Designing a minibinder for a Spirosoma universal stress protein

The target is a universal stress protein from Spirosoma: MAFQNILMAVDASPYSLKSTQAGFDLARSCGADVTLIYVIDPVLEMGNIDGGEFPDQARQRERAAGQTLLDNLKQSAGSGLTVQTLMPEGKPEETILAAVEDAGADLLVIGTHDRSGLLHLLQGSMTDYVLRHSKVPVLVVPTHLQD

The starting minibinder is: PVRVRKIPKGGGVVLIKFSPSEELSKKAKEELEKLKGVDALILEYDPEELNEELIEEMKKEIRKFLKEVQ

Nothing here is measured; every structure and every effect on binding is a model's prediction.

What happens with the binder mutations p.Lys17Met, p.Leu24Ile and p.Arg63Ile, when Lys17 only grazes target Pro137, Leu24 target Phe3 and Pro137, and Arg63 target Leu119? The variant scores far above the start and becomes the running best. In a shifted pose, Met17 lies against target Pro137 and Leu139, Ile24 against target Pro137, and Ile63 against target Arg115 and Leu119. Trading charges for nonpolar side chains probably suits these largely greasy patches, though no single mutation can be credited.

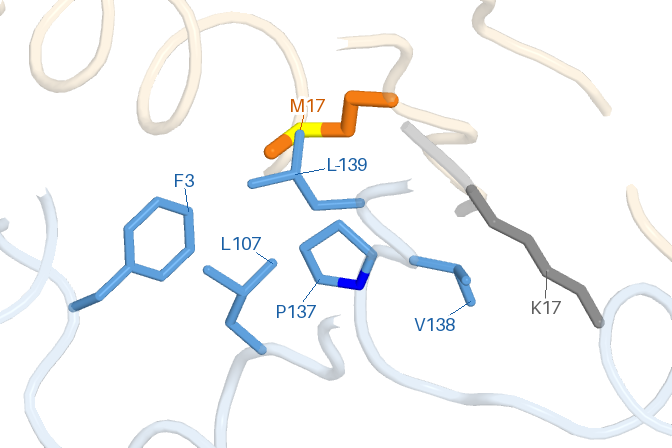
p.Lys17Met near target Pro137 and Leu139, the old binder overlaid on the new pose, with the old side chain gray, the new orange and the target blue. The close-ups each come from a single predicted structure, whose polar contacts are dashed; the text follows the consensus of the predictions, so the two can differ.

How do p.Val13Glu, p.Val14Ile and the reversion p.Ile24Leu fare, given that Val13 brushes target Ala22, Val14 contacts target Pro142 and Leu145, and Ile24 meets target Pro137? They are predicted to improve binding, and all are carried into the running best. Ile14 keeps target Pro142 and Leu24 keeps target Pro137, while Glu13 sits near the like charge of target Asp25. These contacts do not explain the gain.

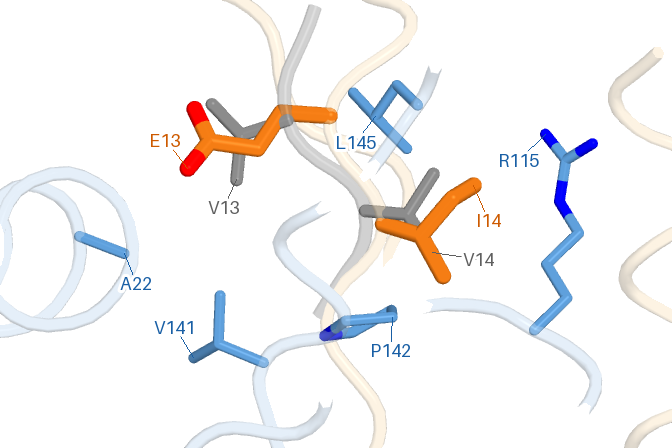
p.Val14Ile and p.Val13Glu with target Ala22, Pro142 and Leu145.

Met17 rests on target Pro137 and Leu139, Ala28 grazes target Phe3, and Leu50 contacts target Leu131 and Arg132, so what follows from p.Met17Val, p.Ala28Ser and p.Leu50Tyr? The variant scores about level with the running best, which stays. Val17 loses target Pro137, Ser28 remains peripheral, and Tyr50 adds target Asp128 while keeping a backbone hydrogen bond to target Arg132. Small gains and losses may cancel.

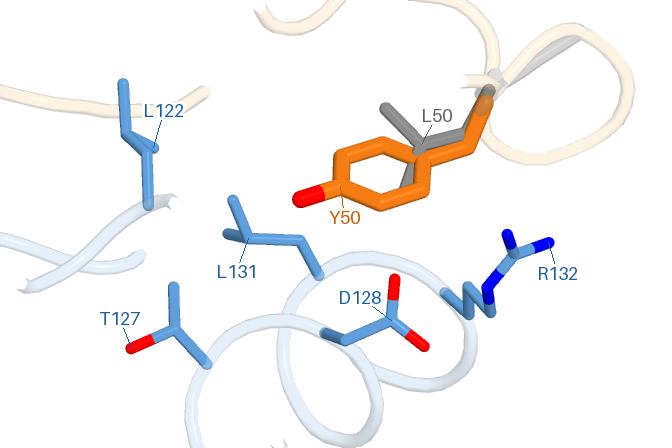
p.Leu50Tyr beside target Asp128, Leu131 and Arg132.

What if p.Met17Tyr changes that same strand position, while p.Leu35Asn and p.Leu66Tyr replace leucines touching target Leu26 and Arg115, respectively? This set scores far below the running best. Tyr17 reaches further, to target Phe3 and Leu107, and Tyr66 keeps its partner, but Asn35 scarcely meets target Leu26 and binder Leu32 loses it. Uncovering that nonpolar residue, or crowding the strand with a ring, may be the cost.

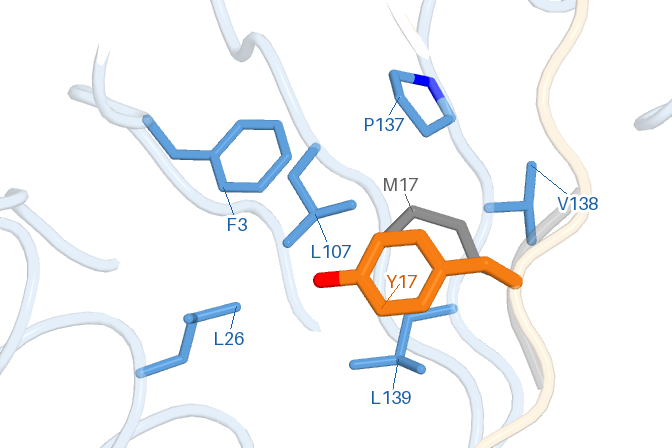
p.Met17Tyr among target Phe3, Leu107, Pro137 and Leu139.

Where do p.Lys34His, p.Pro47Phe and p.Leu50Asp lead, with Lys34 skimming target Ser29 and both loop residues lying against target Arg132? They are predicted to impair binding greatly. Although Phe47 adds target Leu131 and His34 stays marginal, Asp50 has no stable contact, losing both the packing and the backbone hydrogen bond. A short acid probably cannot replace leucine's nonpolar bulk here.

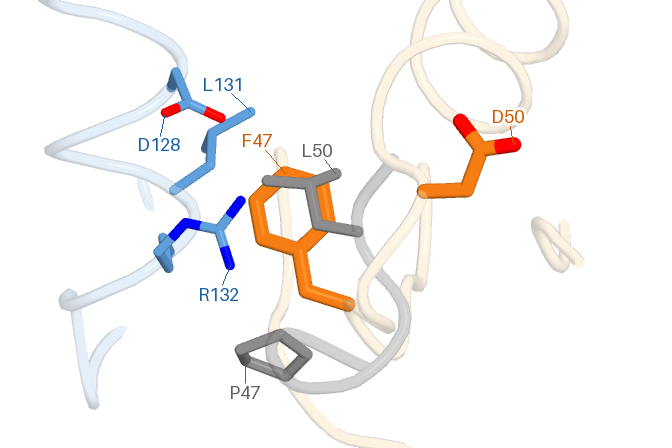
p.Pro47Phe and p.Leu50Asp with target Asp128, Leu131 and Arg132.

Ile16 pairs its backbone with target Val140 and touches target Leu118, Pro20 sits on target Val136, and Tyr45 both packs against and hydrogen-bonds to target Leu131; what do p.Ile16Pro, p.Pro20Ile and p.Tyr45Arg do? The variant scores far below the running best. The pose changes, Pro16 and Ile20 hold no steady contact, and Arg45 bonds to the backbone of target Arg132 and Ser134. Proline lacks an amide hydrogen, so it plausibly breaks the strand pairing.

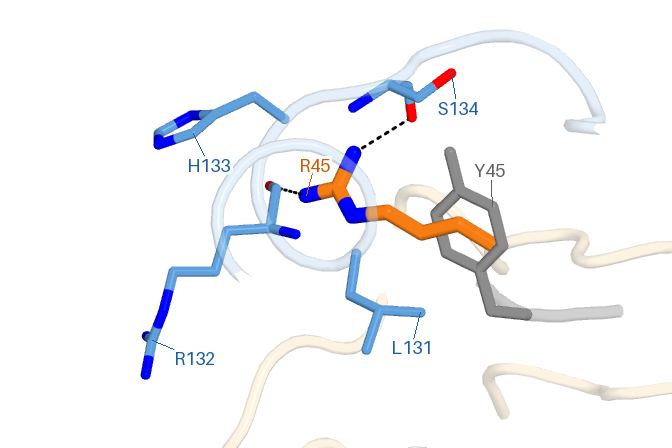
p.Tyr45Arg near target Leu131, Arg132 and Ser134, the old binder overlaid on the new pose.

What about p.Leu15Phe, p.Leu24Val and p.Lys34Trp, at residues that touch target Val141, Pro137 and, faintly, Ser29? Together they score below the running best. Phe15 adds target Ala22 and Leu139, the other two keep their neighbors, and binder Leu32 slips off target Leu26. The contacts offer no clear cause.

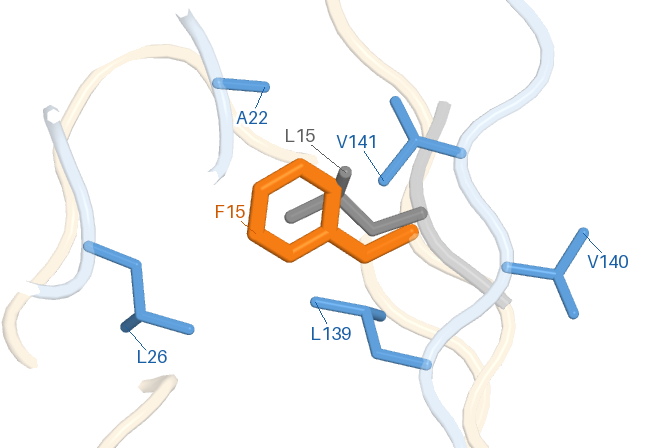
p.Leu15Phe with target Ala22, Leu139 and Val141.

With Glu31 against target Ala2, Phe3 and Cys30, Tyr45 on target Leu131, and Ile62 on target Leu118, how do p.Glu31Tyr, p.Tyr45Val and p.Ile62Met compare? The prediction is sharply impaired binding. Tyr31 adds target Ser29 and Met62 adds target Leu122, yet Val45 loses its hold. Valine is short and has no hydroxyl to bond to the target backbone, which may outweigh the additions.

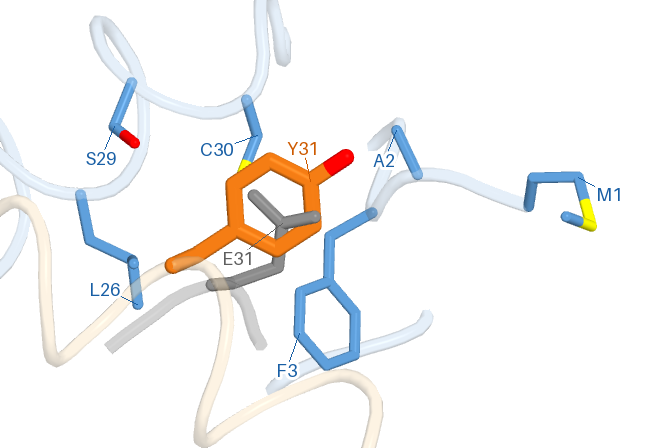
p.Glu31Tyr beside target Ala2, Phe3, Ser29 and Cys30.

What comes of p.Gly12Leu, p.Glu13Val and p.Leu24Phe, where Gly12 has no steady partner, Glu13 lies near target Asp25, and Leu24 touches target Pro137? The variant scores far below the running best. The model cannot place it reliably, so its contacts are unknown. Since Val13 is accommodated in earlier designs, suspicion falls on the lost glycine flexibility or the bulk of Phe24.

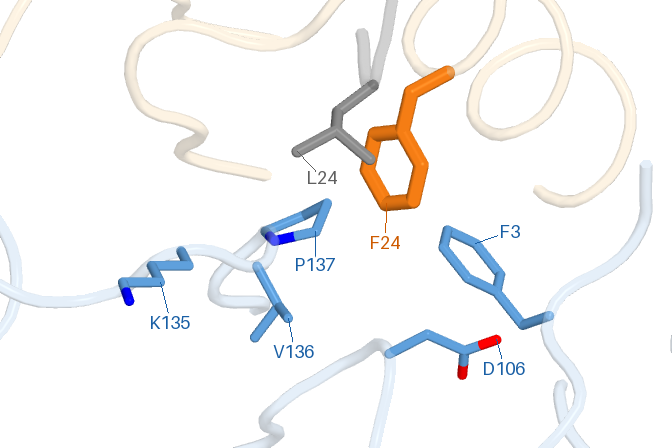
p.Leu24Phe near target Phe3 and Pro137, the variant overlaid on the earlier design's pose.

Phe18 nestles among target Leu122, Leu131 and Val140, Ala28 brushes target Phe3, and Ile55 meets target Leu122, so how do p.Phe18Met, p.Ala28Leu and p.Ile55Gln perform? They score far below the running best. Met18 keeps the ring's partners and Leu28 contacts target Phe3 and Pro137, but Gln55 trades its packing for a hydrogen bond to target Asp128. Binder Ile14, Leu15 and Met17 also shed contacts, suggesting a less well seated strand.

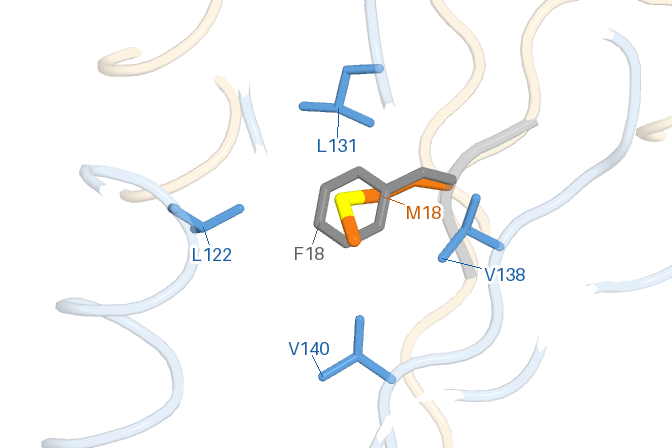
p.Phe18Met among target Leu122, Leu131, Val138 and Val140.

What is the effect of p.Gly12Pro, p.Ser19Asp and p.Ile55Phe, replacing an unengaged glycine, a serine grazing target Pro137, and the isoleucine on target Leu122? Binding is predicted to be much impaired. Pro12 stays unengaged, Asp19 meets target Pro137, and Phe55 adds target Asp128 and Leu131, while binder Lys59 loses target Leu122. A stiffened loop, a charge against a nonpolar ring, or crowding at 55 could each contribute.

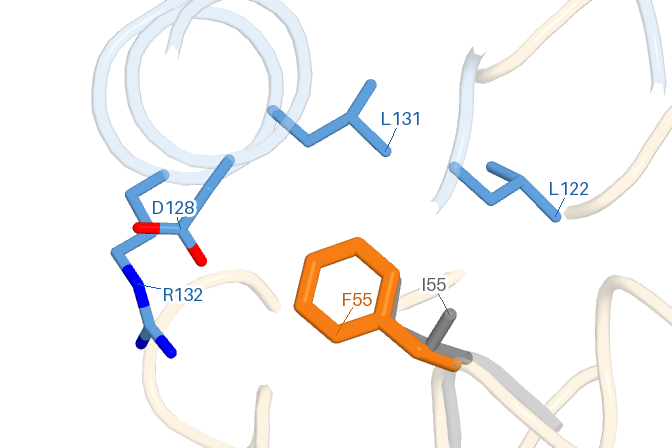
p.Ile55Phe with target Leu122, Asp128 and Leu131.

How does p.Leu15Phe, at the contact with target Val141, fare alongside p.Glu30Tyr and p.Lys34Arg, whose original residues just reach target Met1 and Ser29? Predicted binding is essentially unchanged. Phe15 again adds target Ala22 and Leu139, while Tyr30 and Arg34 find no lasting partner. Binder Leu32 again loses target Leu26, so neither that loss nor Phe15 alone seems to explain the earlier Phe15 variant's drop.

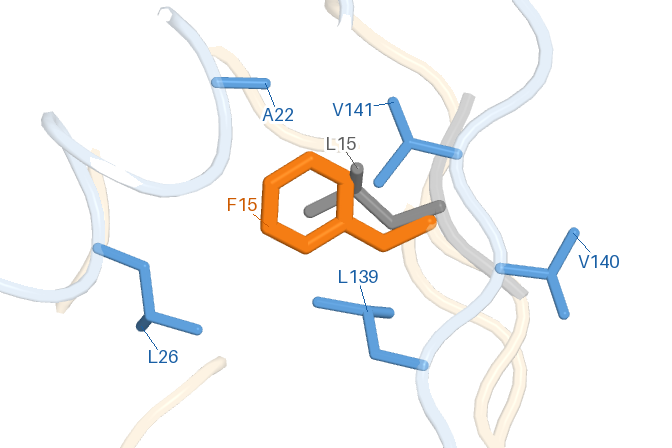
p.Leu15Phe near target Ala22, Leu26, Leu139 and Val141.

Ile14 touches target Pro142, Ile16 touches target Leu118, and Lys34 skims target Ser29; what do p.Ile14Val, p.Ile16Tyr and p.Lys34Pro bring? The variant scores on a par with the running best and is set aside. Val14 nearly lets go of target Pro142, Tyr16 picks it up, and Pro34 stays marginal. Unlike proline, tyrosine at 16 preserves the backbone bond to target Val140, which may be why it is tolerated.

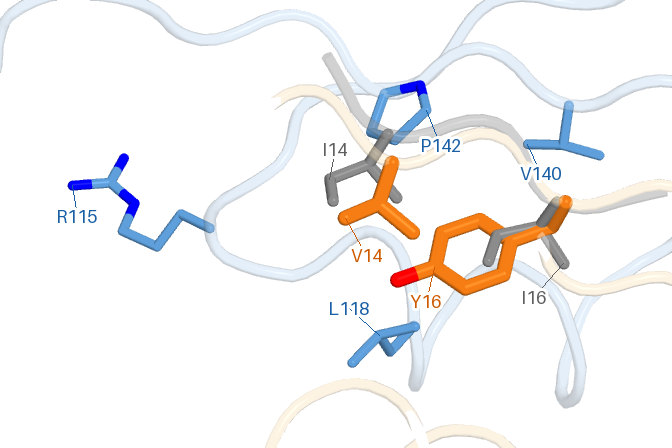
p.Ile16Tyr and p.Ile14Val with target Leu118, Val140 and Pro142.

What happens under p.Glu13Pro, p.Ile14Val and p.Leu50Tyr, with Glu13 near target Asp25, Ile14 on target Pro142, and Leu50 on target Leu131 and Arg132? The variant scores about the same, leaving the running best in place. Its pose is different, however: Pro13 meets target Leu131 and Arg132, Val14 pairs with the backbone of target Val138, and Tyr50 hydrogen-bonds to target Asp25. These new contacts may compensate for the old ones.

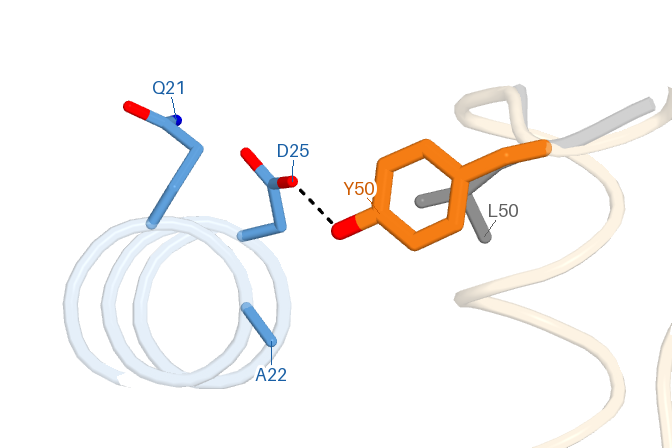
p.Leu50Tyr near target Gln21, Ala22 and Asp25, the old binder overlaid on the new pose.

Given Leu35 on target Leu26, Ile55 on target Leu122, and Lys59 across target Leu119, Leu122 and Gln123, how do p.Leu35Ile, p.Ile55Glu and p.Lys59Glu turn out? They are predicted to impair binding. Ile35 adds target Ser29, but Glu55 lies close to target Asp128 and Glu59 retains only target Leu122. Charge repulsion and the loss of lysine's long aliphatic stem are likely reasons.

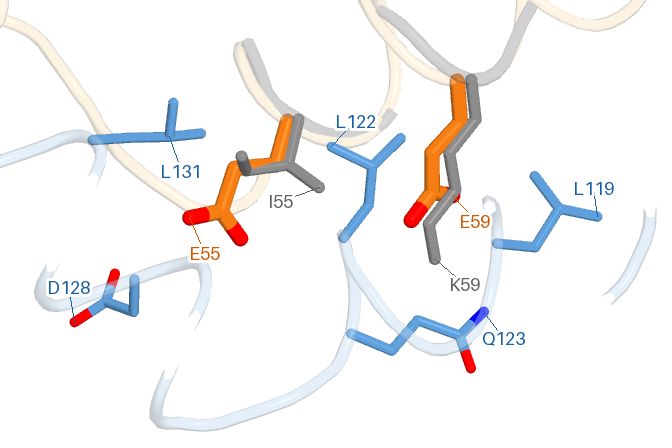
p.Lys59Glu and p.Ile55Glu facing target Leu119, Leu122, Gln123 and Asp128.

What of p.Phe18Tyr, at the ring among target Leu122, Leu131 and Val140, with p.Ala28Arg and p.Asn51Gln, at residues grazing target Phe3 and Arg132? This combination scores below the running best. Tyr18 adds target Leu121, Gln51 disengages, and Arg28 forms a salt bridge with target Asp106 as binder Lys27 loses its own. The bridge thus only changes hands, and burying a hydroxyl among leucines may carry a penalty.

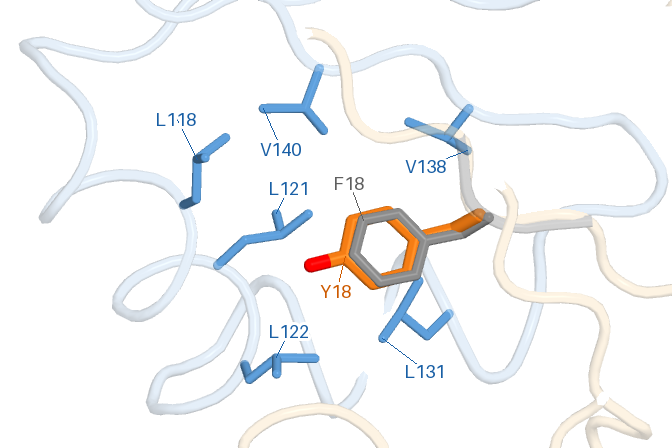
p.Phe18Tyr among target Leu121, Leu122, Leu131 and Val140.

Pro20, Pro47 and Ile55 lean on target Val136, Arg132 and Leu122, respectively, so where do p.Pro20Glu, p.Pro47Trp and p.Ile55Gln leave the design? It scores far below the running best. Glu20 only brushes target Leu131 and Ser134, Trp47 has no stable partner, and Gln55 again turns to target Asp128. Each site gives up packing, and the prolines may also have held their loops in shape.

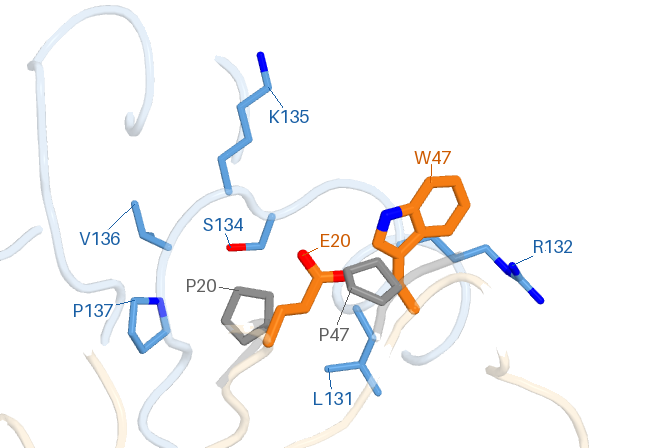
p.Pro20Glu and p.Pro47Trp with target Arg132, Ser134 and Val136.

How do p.Glu13Asp, p.Pro20Tyr and p.Ala28Pro compare with a glutamate near target Asp25, a proline on target Val136, and an alanine skimming target Phe3? They are predicted to impair binding severely. Asp13 gains a salt bridge with target Lys18, Tyr20 moves to target Lys135, and Pro28 meets target Phe3 and Pro137. Removing a loop proline and placing another within a helix probably costs more than these contacts return.

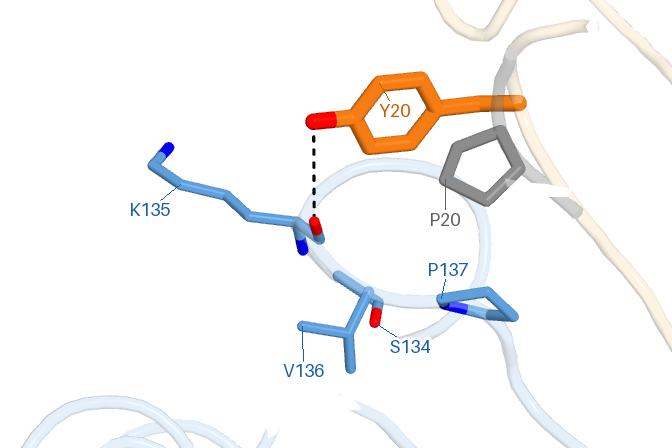
p.Pro20Tyr beside target Lys135 and Val136.

What results from p.Met17Val, p.Leu24Ala and p.Leu35Val, which trim side chains on target Pro137 and Leu139, on target Pro137, and on target Leu26, respectively? The variant scores about even with the running best and is not adopted. Val17 keeps only target Leu139, while Ala24 and Val35 retain their partners. These sites appear to accept smaller nonpolar residues.

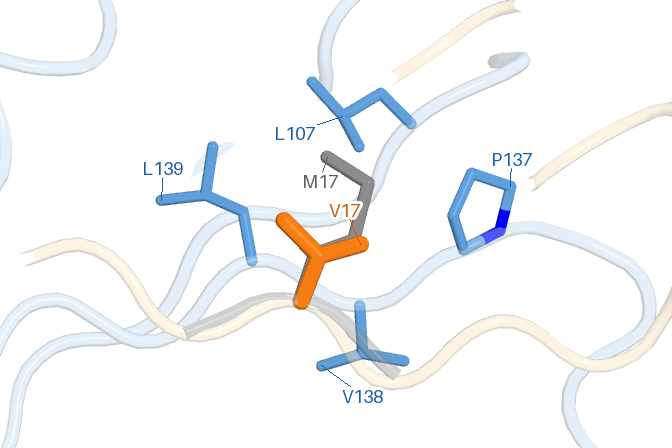
p.Met17Val with target Leu107, Pro137 and Leu139.

The best design overall is the second variant, which scores far above the start and carries p.Val13Glu, p.Val14Ile, p.Lys17Met and p.Arg63Ile: PVRVRKIPKGGGEILIMFSPSEELSKKAKEELEKLKGVDALILEYDPEELNEELIEEMKKEIIKFLKEVQ

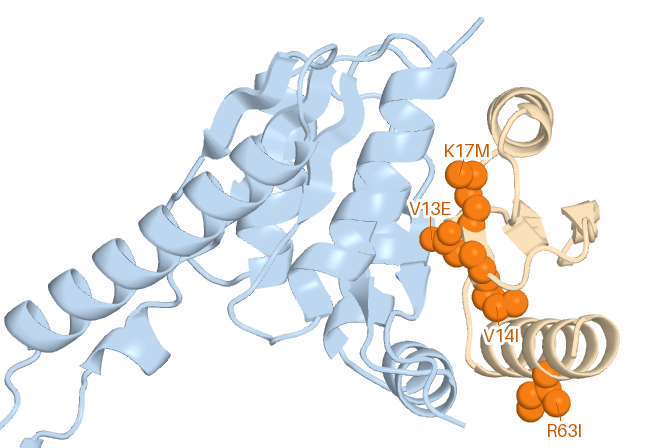
The final complex, target pale blue and binder pale orange, with side chains that differ from the start as orange spheres.

The predictions favor a binder strand whose backbone pairs, at positions 16 and 18, with target Val140 and Val138. Its side chains are largely nonpolar: Ile14 and Leu15 on target Pro142 and Val141, isoleucine or tyrosine at 16, methionine or valine at 17 over target Leu139, and Phe18 among target Leu122, Leu131 and Val140. Alongside, binder Ile55, Lys59, Ile62 and Ile63 cover target Leu118, Leu119 and Leu122 with aliphatic surface. Binder Tyr45, Pro47 and Leu50 hold the patch at target Leu131 and Arg132, Pro20 sits on target Val136, and a nonpolar residue at 35 covers target Leu26.

Because the mutations come in groups, blame at any one position is an inference. Still, the predictions favor keeping Pro20, Tyr45, Pro47 and Ile55, retaining glycine at 12 and a small residue at 28, and avoiding proline at 16 or 28 and acids at 50, 55 or 59. They give little reward for extra contacts or salt bridges gained at the expense of strand pairing and close nonpolar packing.